Q: How does a binder grip a long helical surface where leucines, isoleucines and valines lie among small alanines and polar side chains?

A: It has to fit the greasy patches while giving the polar groups partners or access to water. Here the target is a methyl-accepting chemotaxis receptor from Novosphingobium, and the binder is an 87-residue, two-helix minibinder. All structures and binding changes are computed predictions, not observations.

Q: The target is: MASEVKELADCTSGAAEEASQQIRVIQELTECSVAALRVIGKDIEELEATSVSIAAAVDQQSIAGQDLARSIDLAARSADDVTSNIEQVRETSLSTGAAASQVLTSSTELEQQAIMLKLQVDQFLQHVRTPDDNAQQSRQRVSHPEDLSELLVAG

The starting binder is: GIIKKHKKDIKEIRKQAREAVKVNEKAKSHVDKLIKSVKTLAKATGGDERLKKIIKTLKTIKTSNEKEKKAFKNIDKIFEKPEKLLD

Here is the predicted structure of the unmutated complex.
Amino acid sequence: MASEVKELADCTSGAAEEASQQIRVIQELTECSVAALRVIGKDIEELEATSVSIAAAVDQQSIAGQDLARSIDLAARSADDVTSNIEQVRETSLSTGAAASQVLTSSTELEQQAIMLKLQVDQFLQHVRTPDDNAQQSRQRVSHPEDLSELLVAG
Amino acid sequence: GIIKKHKKDIKEIRKQAREAVKVNEKAKSHVDKLIKSVKTLAKATGGDERLKKIIKTLKTIKTSNEKEKKAFKNIDKIFEKPEKLLD
């Protein structure tokens, strides 16, 4: 029973450490993606502003300029659509980062619980294997699973 | 007690990882929509070279989303063994 709890604590601690490494990768990728989207958003905003300026200038010209003005207007509306889609990707990318942070917090807390369990088991085994100077406890001590289980459940 | 809380916390982390896969899949779907709309803008502007570079960057972001999805799936799998030990 004590060895099974130690195996659980070791397995959980190892799993938490591996998950933390996966989380660092996710966080780095998310940060890079958000930064790239910010740059793309600025480039699209500049293109949209240029298209609006060109449309205004073309509006002063003859009927032959109307086809060009319609093409530029389509480009401006397409740029608005791109900007809206950038915000959607940005929001869901930030949601991915928030989920990663939540998993990291939960994993860190679980790792601390595993460490505490391991310490409590080690302390219990140390007292059983190295009897105290307390004469009243020099009798043969049965290492009973229920005793260890009560200590671990009492948490 | 501690063991019951431990089991509950492991199950919750696995649930969080599986939900994060769904959030990441939604993000990937939005990246696909974004690539499509930038391609439409590129046609409307006569194939602006800056927009082609932007499409390449967006495809890199799509690849990053796939890596994030796999990482969240790995986190779910990583906690399978400690969960099974709590039977």
């Amino acid at each position: 029973m004590a060895s099974e709890v130690k195996e659980l604590a070791d397995c959980t601690s190892g799993a938490a450490e591996e998950a933390s490494q996966q989380i660092r990768v996710i966080q780095e990728l998310t940060e890079c993606s958000v930064a790239a989207l910010r740059v793309i958003g600025k480039d699209i905003e500049e293109l949209e502003a240029t298209s609006v300026s060109i449309a205004a200038a073309v509006d002063q010209q003859s009927i032959a300029g109307q086809d060009l003005a319609r093409s530029i207007d389509l480009a401006a509306r397409s740029a608005d659509d791109v900007t809206s889609n950038i915000e959607q990707v940005r929001e869901t990318s930030l949601s991915t980062g928030a989920a990663a942070s939540q998993v990291l917090t939960s994993s860190t807390e679980l790792e601390q619980q595993a460490i505490m369990l391991k310490l409590q088991v080690d302390q219990f085994l140390q007292h059983v294997r190295t009897p105290d100077d307390n004469a009243q406890q020099s009798r043969q001590r049965v290492s009973h699973p229920e005793d260890l289980s009560e200590l671990l459940v009492a948490g | 007690g501690i063991i019951k809380k431990h089991k509950k916390d492991i199950k919750e982390i696995r649930k969080q990882a599986r939900e994060a896969v769904k959030v990441n899949e939604k993000a990937k779907s939005h990246v696909d929509k974004l690539i499509k709309s930038v391609k439409t803008l590129a046609k409307a502007t006569g194939g602006d070279e800056r927009l082609k570079k932007i499409i390449k960057t967006l495809k890199t972001i799509k690849t990053s989303n796939e890596k994030e999805k796999k990482a969240f799936k790995n986190i779910d799998k990583i906690f399978e063994k400690p969960e099974k030990l709590l039977d």

Edited residues are the binder's, and those they touch are the target's. What about Ile2 to Met, Leu34 to Phe and Leu41 to Phe? Ile2 touches Leu117 and Gly155, while the leucines flank Val82.

A: Predicted binding is about the same, so the start remains the working design. Phe34 gains Leu37 and Ile40 but loses Val89, and Phe41 loses Val82. Gains and losses may cancel.

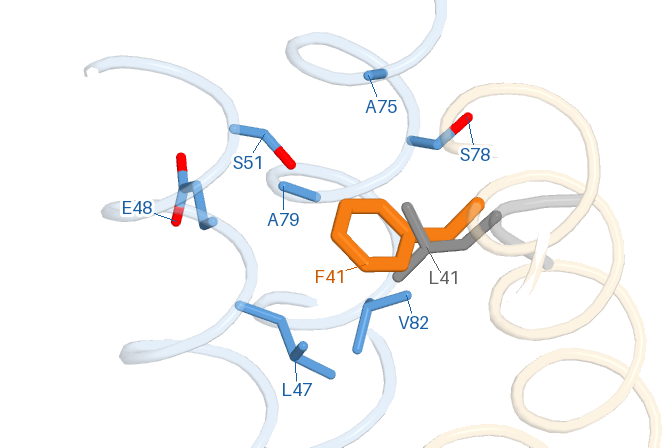
Leu41 to Phe near Leu47, Ala75 and Val82, with the old side chain gray, the new orange and target residues blue. The close-ups each come from a single predicted structure, whose polar contacts are dashed; the text follows the consensus of the predictions, so the two can differ.

Q: Lys5 to Tyr, Ala20 to Gly and Ile75 to Pro? Lys5 grazes Gln113, Ala20 grazes Ala99, and Ile75 sits against Ala19, Gln22, Ile23 and Val103.

A: This variant is expected to be a much weaker binder. Pro75 keeps only Ala19, and proline and glycine both tend to destabilize helices.

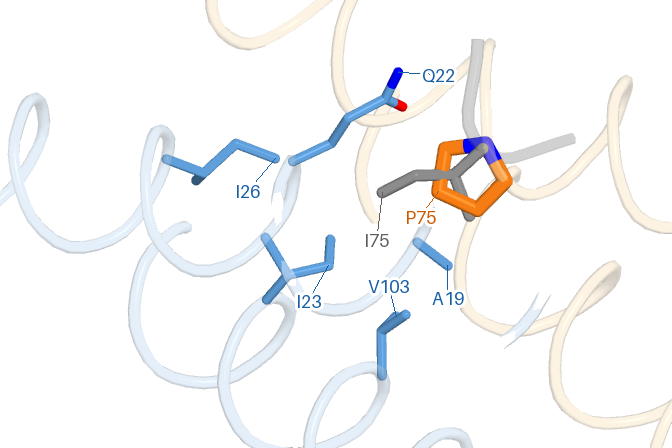
Ile75 to Pro near Ala19, Ile23 and Val103.

Q: Asp9 to Thr, Leu51 to Met and Glu68 to Gln? Asp9 hydrogen-bonds to Gln113, Glu68 bonds to Thr30, and Leu51 touches Leu47.

A: A stronger binder is expected, and this becomes the working design. Thr9 adds Leu110, and Gln68 bonds to Ile26's backbone as well as Thr30, though Met51 makes only light contact. Removing charges beside hydrophobic surface may help.

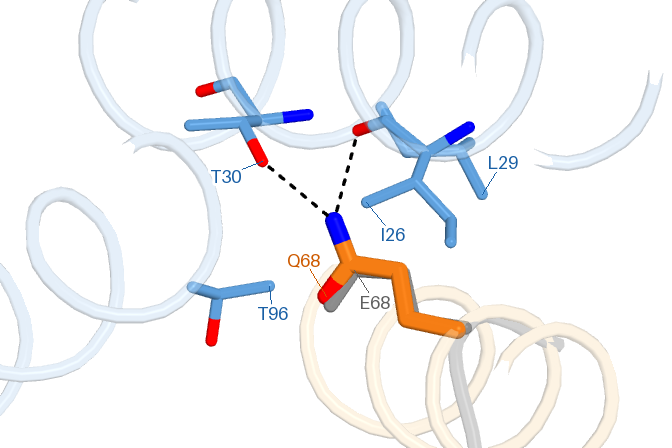
Glu68 to Gln near Ile26, Leu29 and Thr30.

Q: Ile10 to Glu, Ile61 to Tyr and Ser64 to Met? These touch Leu110, Ser33 with Leu37, and Leu29, respectively.

A: Expect a much weaker binder. Glu10 bonds to Thr12 and Tyr61 to Ser93, but a charge against Leu110 or crowding around Ser33 may cost more.

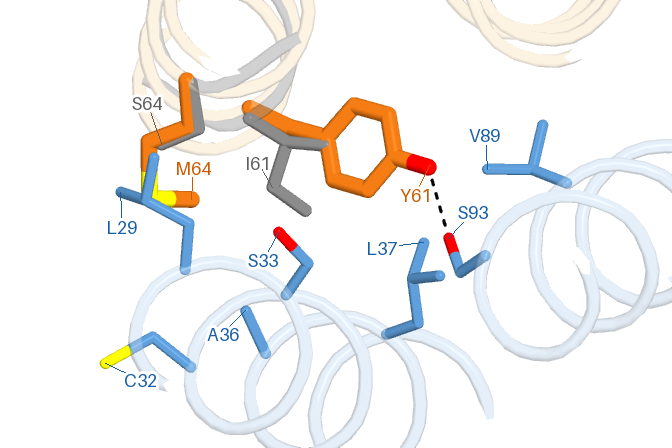
Ile61 to Tyr and Ser64 to Met near Leu29, Ser33 and Leu37.

Q: Ile2 to Val and Ala71 to Val? Ile2 now touches Met116 and Leu117, and Ala71 meets Gln22 and Ile26.

A: The pair is expected to give a weaker binder. Val2 gains a backbone bond to Leu152 but loses Met116, and Val71 finds no new partners. Valine's modest helix preference may contribute.

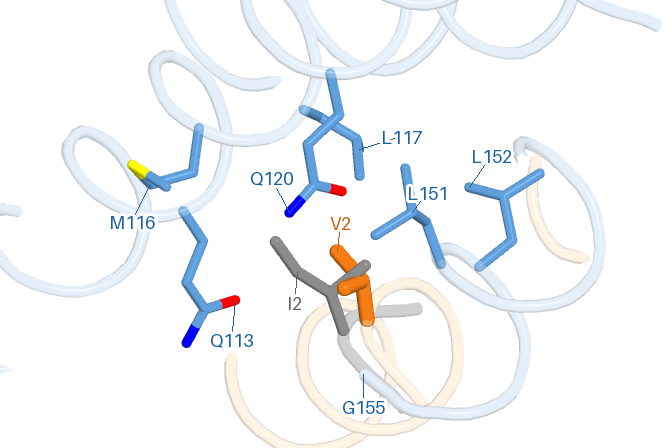
Ile2 to Val near Met116, Leu117 and Leu152.

Q: Lys5 to Tyr, Leu34 to Ser and Leu85 to Tyr? Lys5 touches Gln113, Leu34 covers Val82, Asn85, Ile86 and Val89, and Leu85 meets Glu7, Leu8 and Cys11.

A: The expectation is a weaker binder. Tyr5 bonds to Glu109, but Ser34 hardly reaches its patch and Tyr85 keeps only Leu8, probably sacrificing hydrophobic burial.

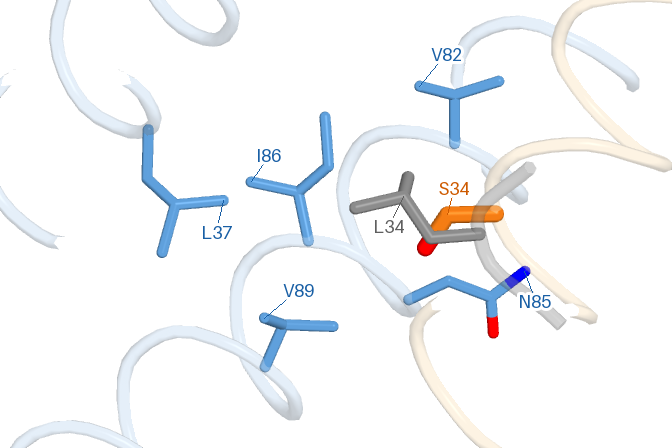
Leu34 to Ser near Val82, Ile86 and Val89.

Q: From the same contacts, Lys5 to Arg, Leu34 to Phe and Ile61 to Val?

A: This is expected to be a weaker binder. Phe34 keeps leucine's partners, Arg5 only brushes Gln113, and Val61 loses Leu37. Since Phe34 appeared earlier in a neutral variant, the shortening at 61 is a likelier cause.

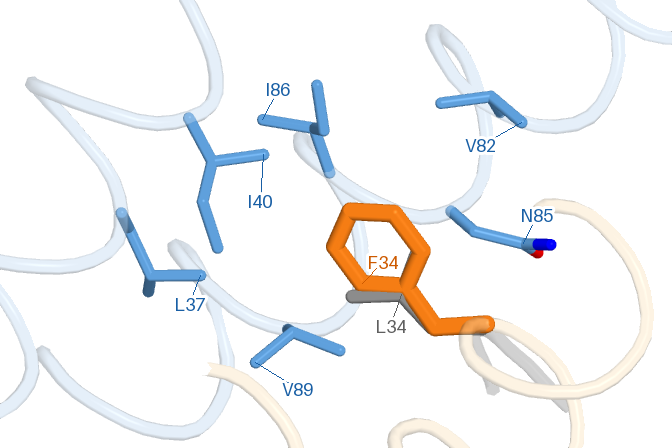
Leu34 to Phe near Val82, Ile86 and Val89.

Q: Gln16 to Met and Ile61 to Ser? Gln16 touches Gln102 and bonds to Ser106, while Ile61 covers Ser33 and Leu37.

A: A much weaker binder is expected. Met16 gains Val103 but loses the hydrogen bond, and Ser61 appears too small and polar to cover Leu37.

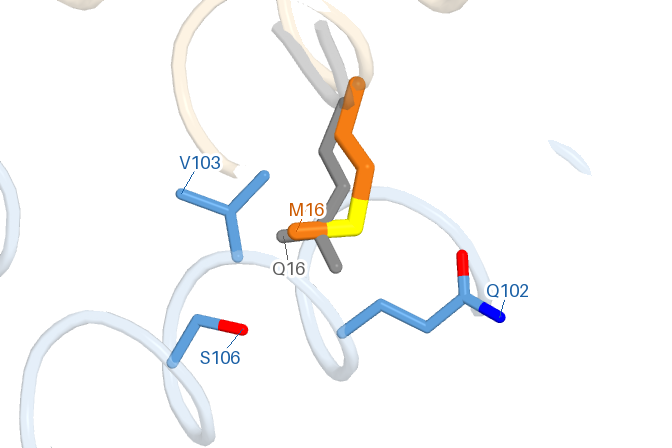
Gln16 to Met near Gln102, Val103 and Ser106.

Q: Arg50 to Phe, Ile61 to Thr and Pro82 to Phe? Arg50 lies against Asp43, Ile61 is as before, and Pro82 touches Cys11.

A: It is expected to be a far weaker binder. Phe82 adds Thr12 and Ala15, but Thr61 loses Leu37 and Phe50 removes a positive charge beside Asp43. Either loss could matter.

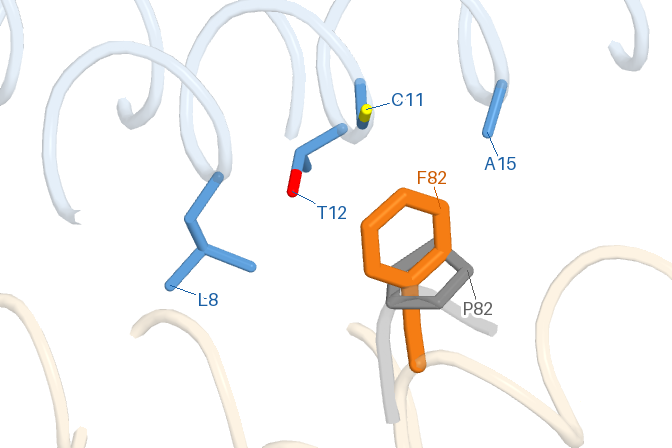
Pro82 to Phe near Cys11, Thr12 and Ala15.

Q: Ala20 to Tyr, where alanine grazes Ala99, and Ile75 to Thr, in the Ala19, Ile23 and Val103 patch?

A: Together they are expected to make a much weaker binder. Tyr20 rests on Ala99, but Gln16 loses its bond to Ser106 and Thr75 only skims its patch. As with proline, isoleucine's hydrophobic reach is probably missed.

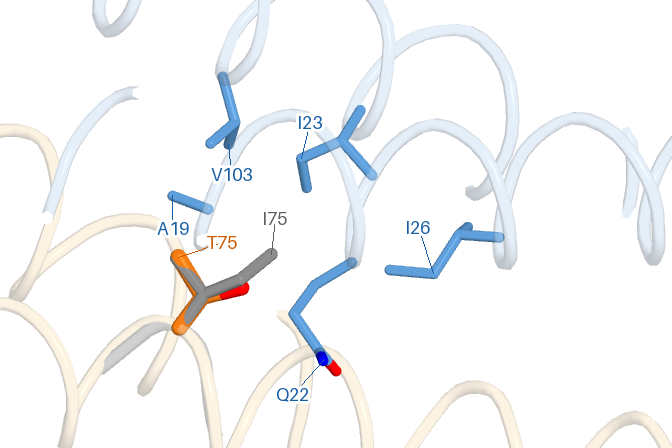
Ile75 to Thr near Ala19, Ile23 and Val103.

Q: Thr9 to Pro and Ile78 to Asn? Thr9 touches Leu110 and bonds to Gln113, and Ile78 meets Ala15 and Glu18.

A: Expect a far weaker binder. Both replacements make only faint contact. Proline may distort the first helix, and asparagine offers little nonpolar surface.

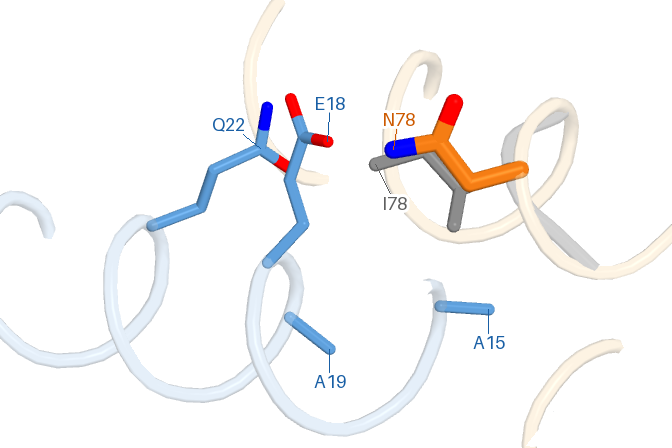
Ile78 to Asn near Ala15 and Glu18.

Q: Gly1, which has no steady partner, to Gln, and that same Thr9 to His?

A: A weaker binder is expected. Gln1 remains free, while His9 keeps the Gln113 bond and adds one to Ser106's backbone. Those contacts do not explain the decline, though nearby binder residues Ile2 and Ile3 lose Met116 and Leu117, respectively.

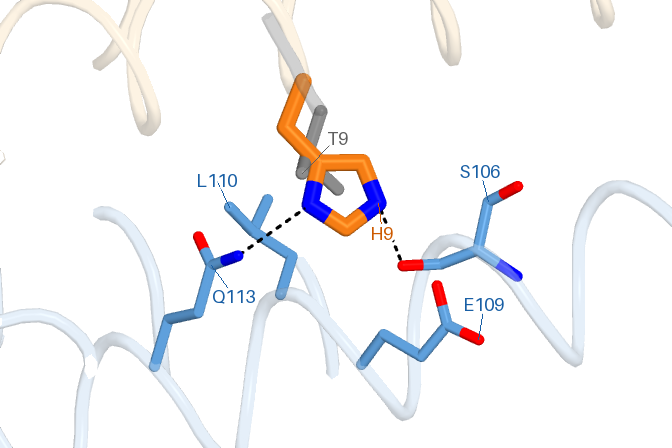
Thr9 to His near Ser106, Leu110 and Gln113.

Q: Ile10 to Val and Ala20 to Gln? Ile10 touches Leu110, and Ala20 grazes Ala99.

A: This is expected to be a stronger binder and becomes the working design. Val10 keeps Leu110, while Gln20 rests on Ala99 and bonds to Ser95 and Thr96. Reaching those hydroxyls plausibly offsets the hydrogen bonds that binder residues Thr9 and Gln16 lose.

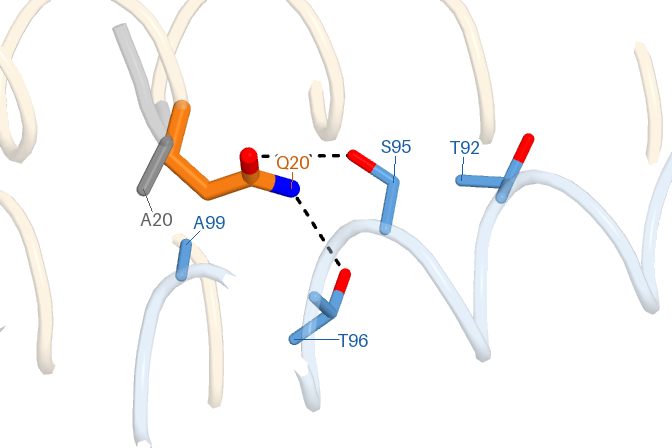
Ala20 to Gln near Ser95, Thr96 and Ala99.

Q: Ile3 to Leu, Leu41 to Ile and Phe72 to Trp? Ile3 touches Leu152 and Gly155, Leu41 spans Ile44, Leu47 and Ala75 to Val82, and Phe72 meets Ile26, Thr96, Ala99 and Ala100.

A: These are expected to yield a stronger binder, the new working design. Leu3 gains Leu117, Ile41 sheds Ile44 and Val82, and Trp72 trades Thr96 for Ile23 and Val103. The larger ring may fill that hydrophobic patch better, though no edit is isolated.

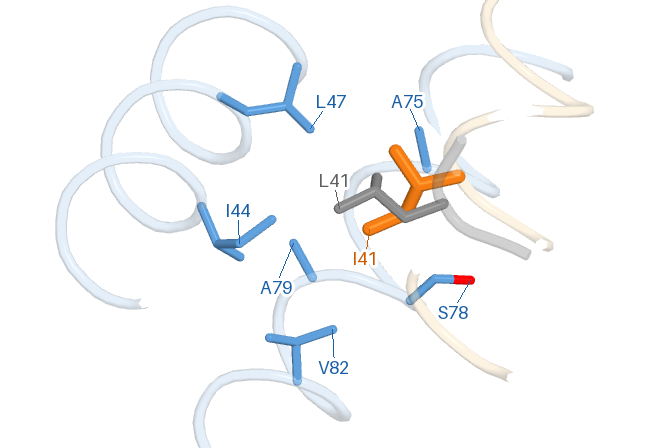
Leu41 to Ile near Leu47, Ala75 and Ala79.

Q: His30 to Glu, Lys53 to Arg and Ser64 to Asn? His30 bonds to Asn85, Ser64 bonds to Ser33, and Lys53 has no steady partner.

A: Little change in binding is expected, so the working design stays. Glu30 bonds to Thr92 instead, Asn64 keeps the Ser33 bond, and Arg53 remains free. The polar exchanges seem roughly even.

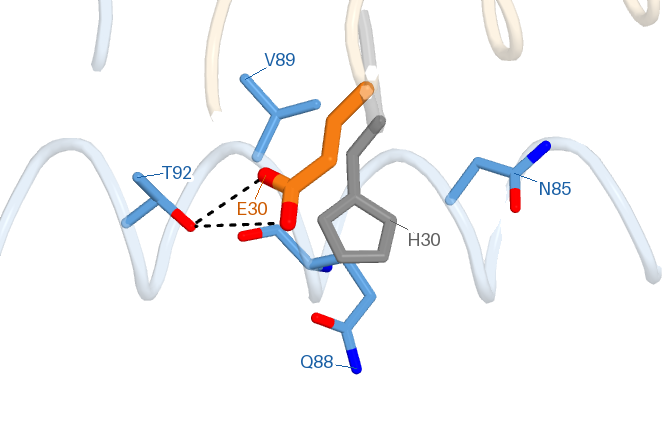
His30 to Glu near Asn85, Gln88 and Thr92.

Q: Gln16 to Phe, Val23 to His and Trp72 to Met? Gln16 now bonds to Gln102, Val23 touches Thr92, and Trp72 covers the patch around Ile26.

A: The expected result is a much weaker binder. Phe16 cannot keep the bond, His23 only brushes Thr92 and Ser95, and Met72 loses Ile23 and Val103. Both polar pairing and burial probably suffer.

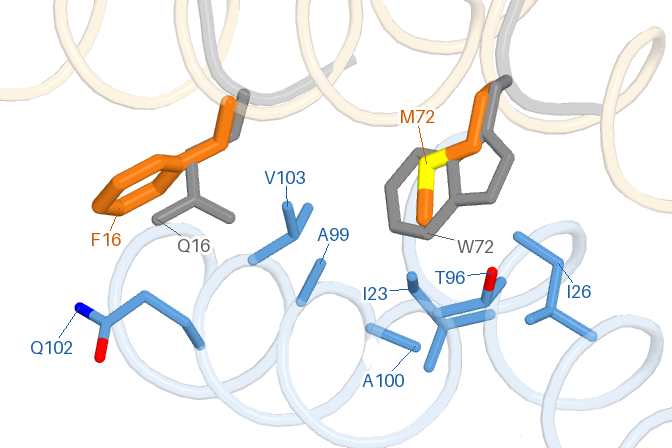
Trp72 to Met and Gln16 to Phe near Ile23, Gln102 and Val103.

Q: Which design comes out best?

A: The one carrying Leu3, Thr9, Val10, Gln20, Ile41, Met51, Gln68 and Trp72, expected to be a much stronger binder than the start: GILKKHKKTVKEIRKQAREQVKVNEKAKSHVDKLIKSVKTIAKATGGDERMKKIIKTLKTIKTSNEKQKKAWKNIDKIFEKPEKLLD

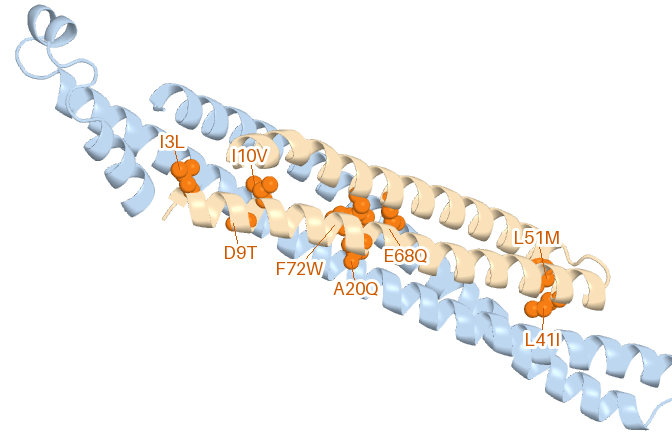
The final complex, with the target pale blue, the binder pale orange and changed side chains as orange spheres.

Q: What does this target want from a binder?

A: The predictions favor hydrophobic side chains along both helices: Ile61 against Leu37, Trp72 and Ile75 against Ile23, Leu34 against Ile86, Ile41 against Leu47, Ile78 against Ala15, and Val10 against Leu110. They favor uncharged polar residues between these, with Gln16, Gln20 and Gln68 bonding to Gln102, Ser95 and Thr96, and Thr30, respectively, and a compact Thr9. Because edits came in groups, each preference is an inference. The predictions argue against helical prolines, a charge at 10, small or polar replacements at 34, 61, 75 and 78, and assuming that extra contacts mean tighter binding.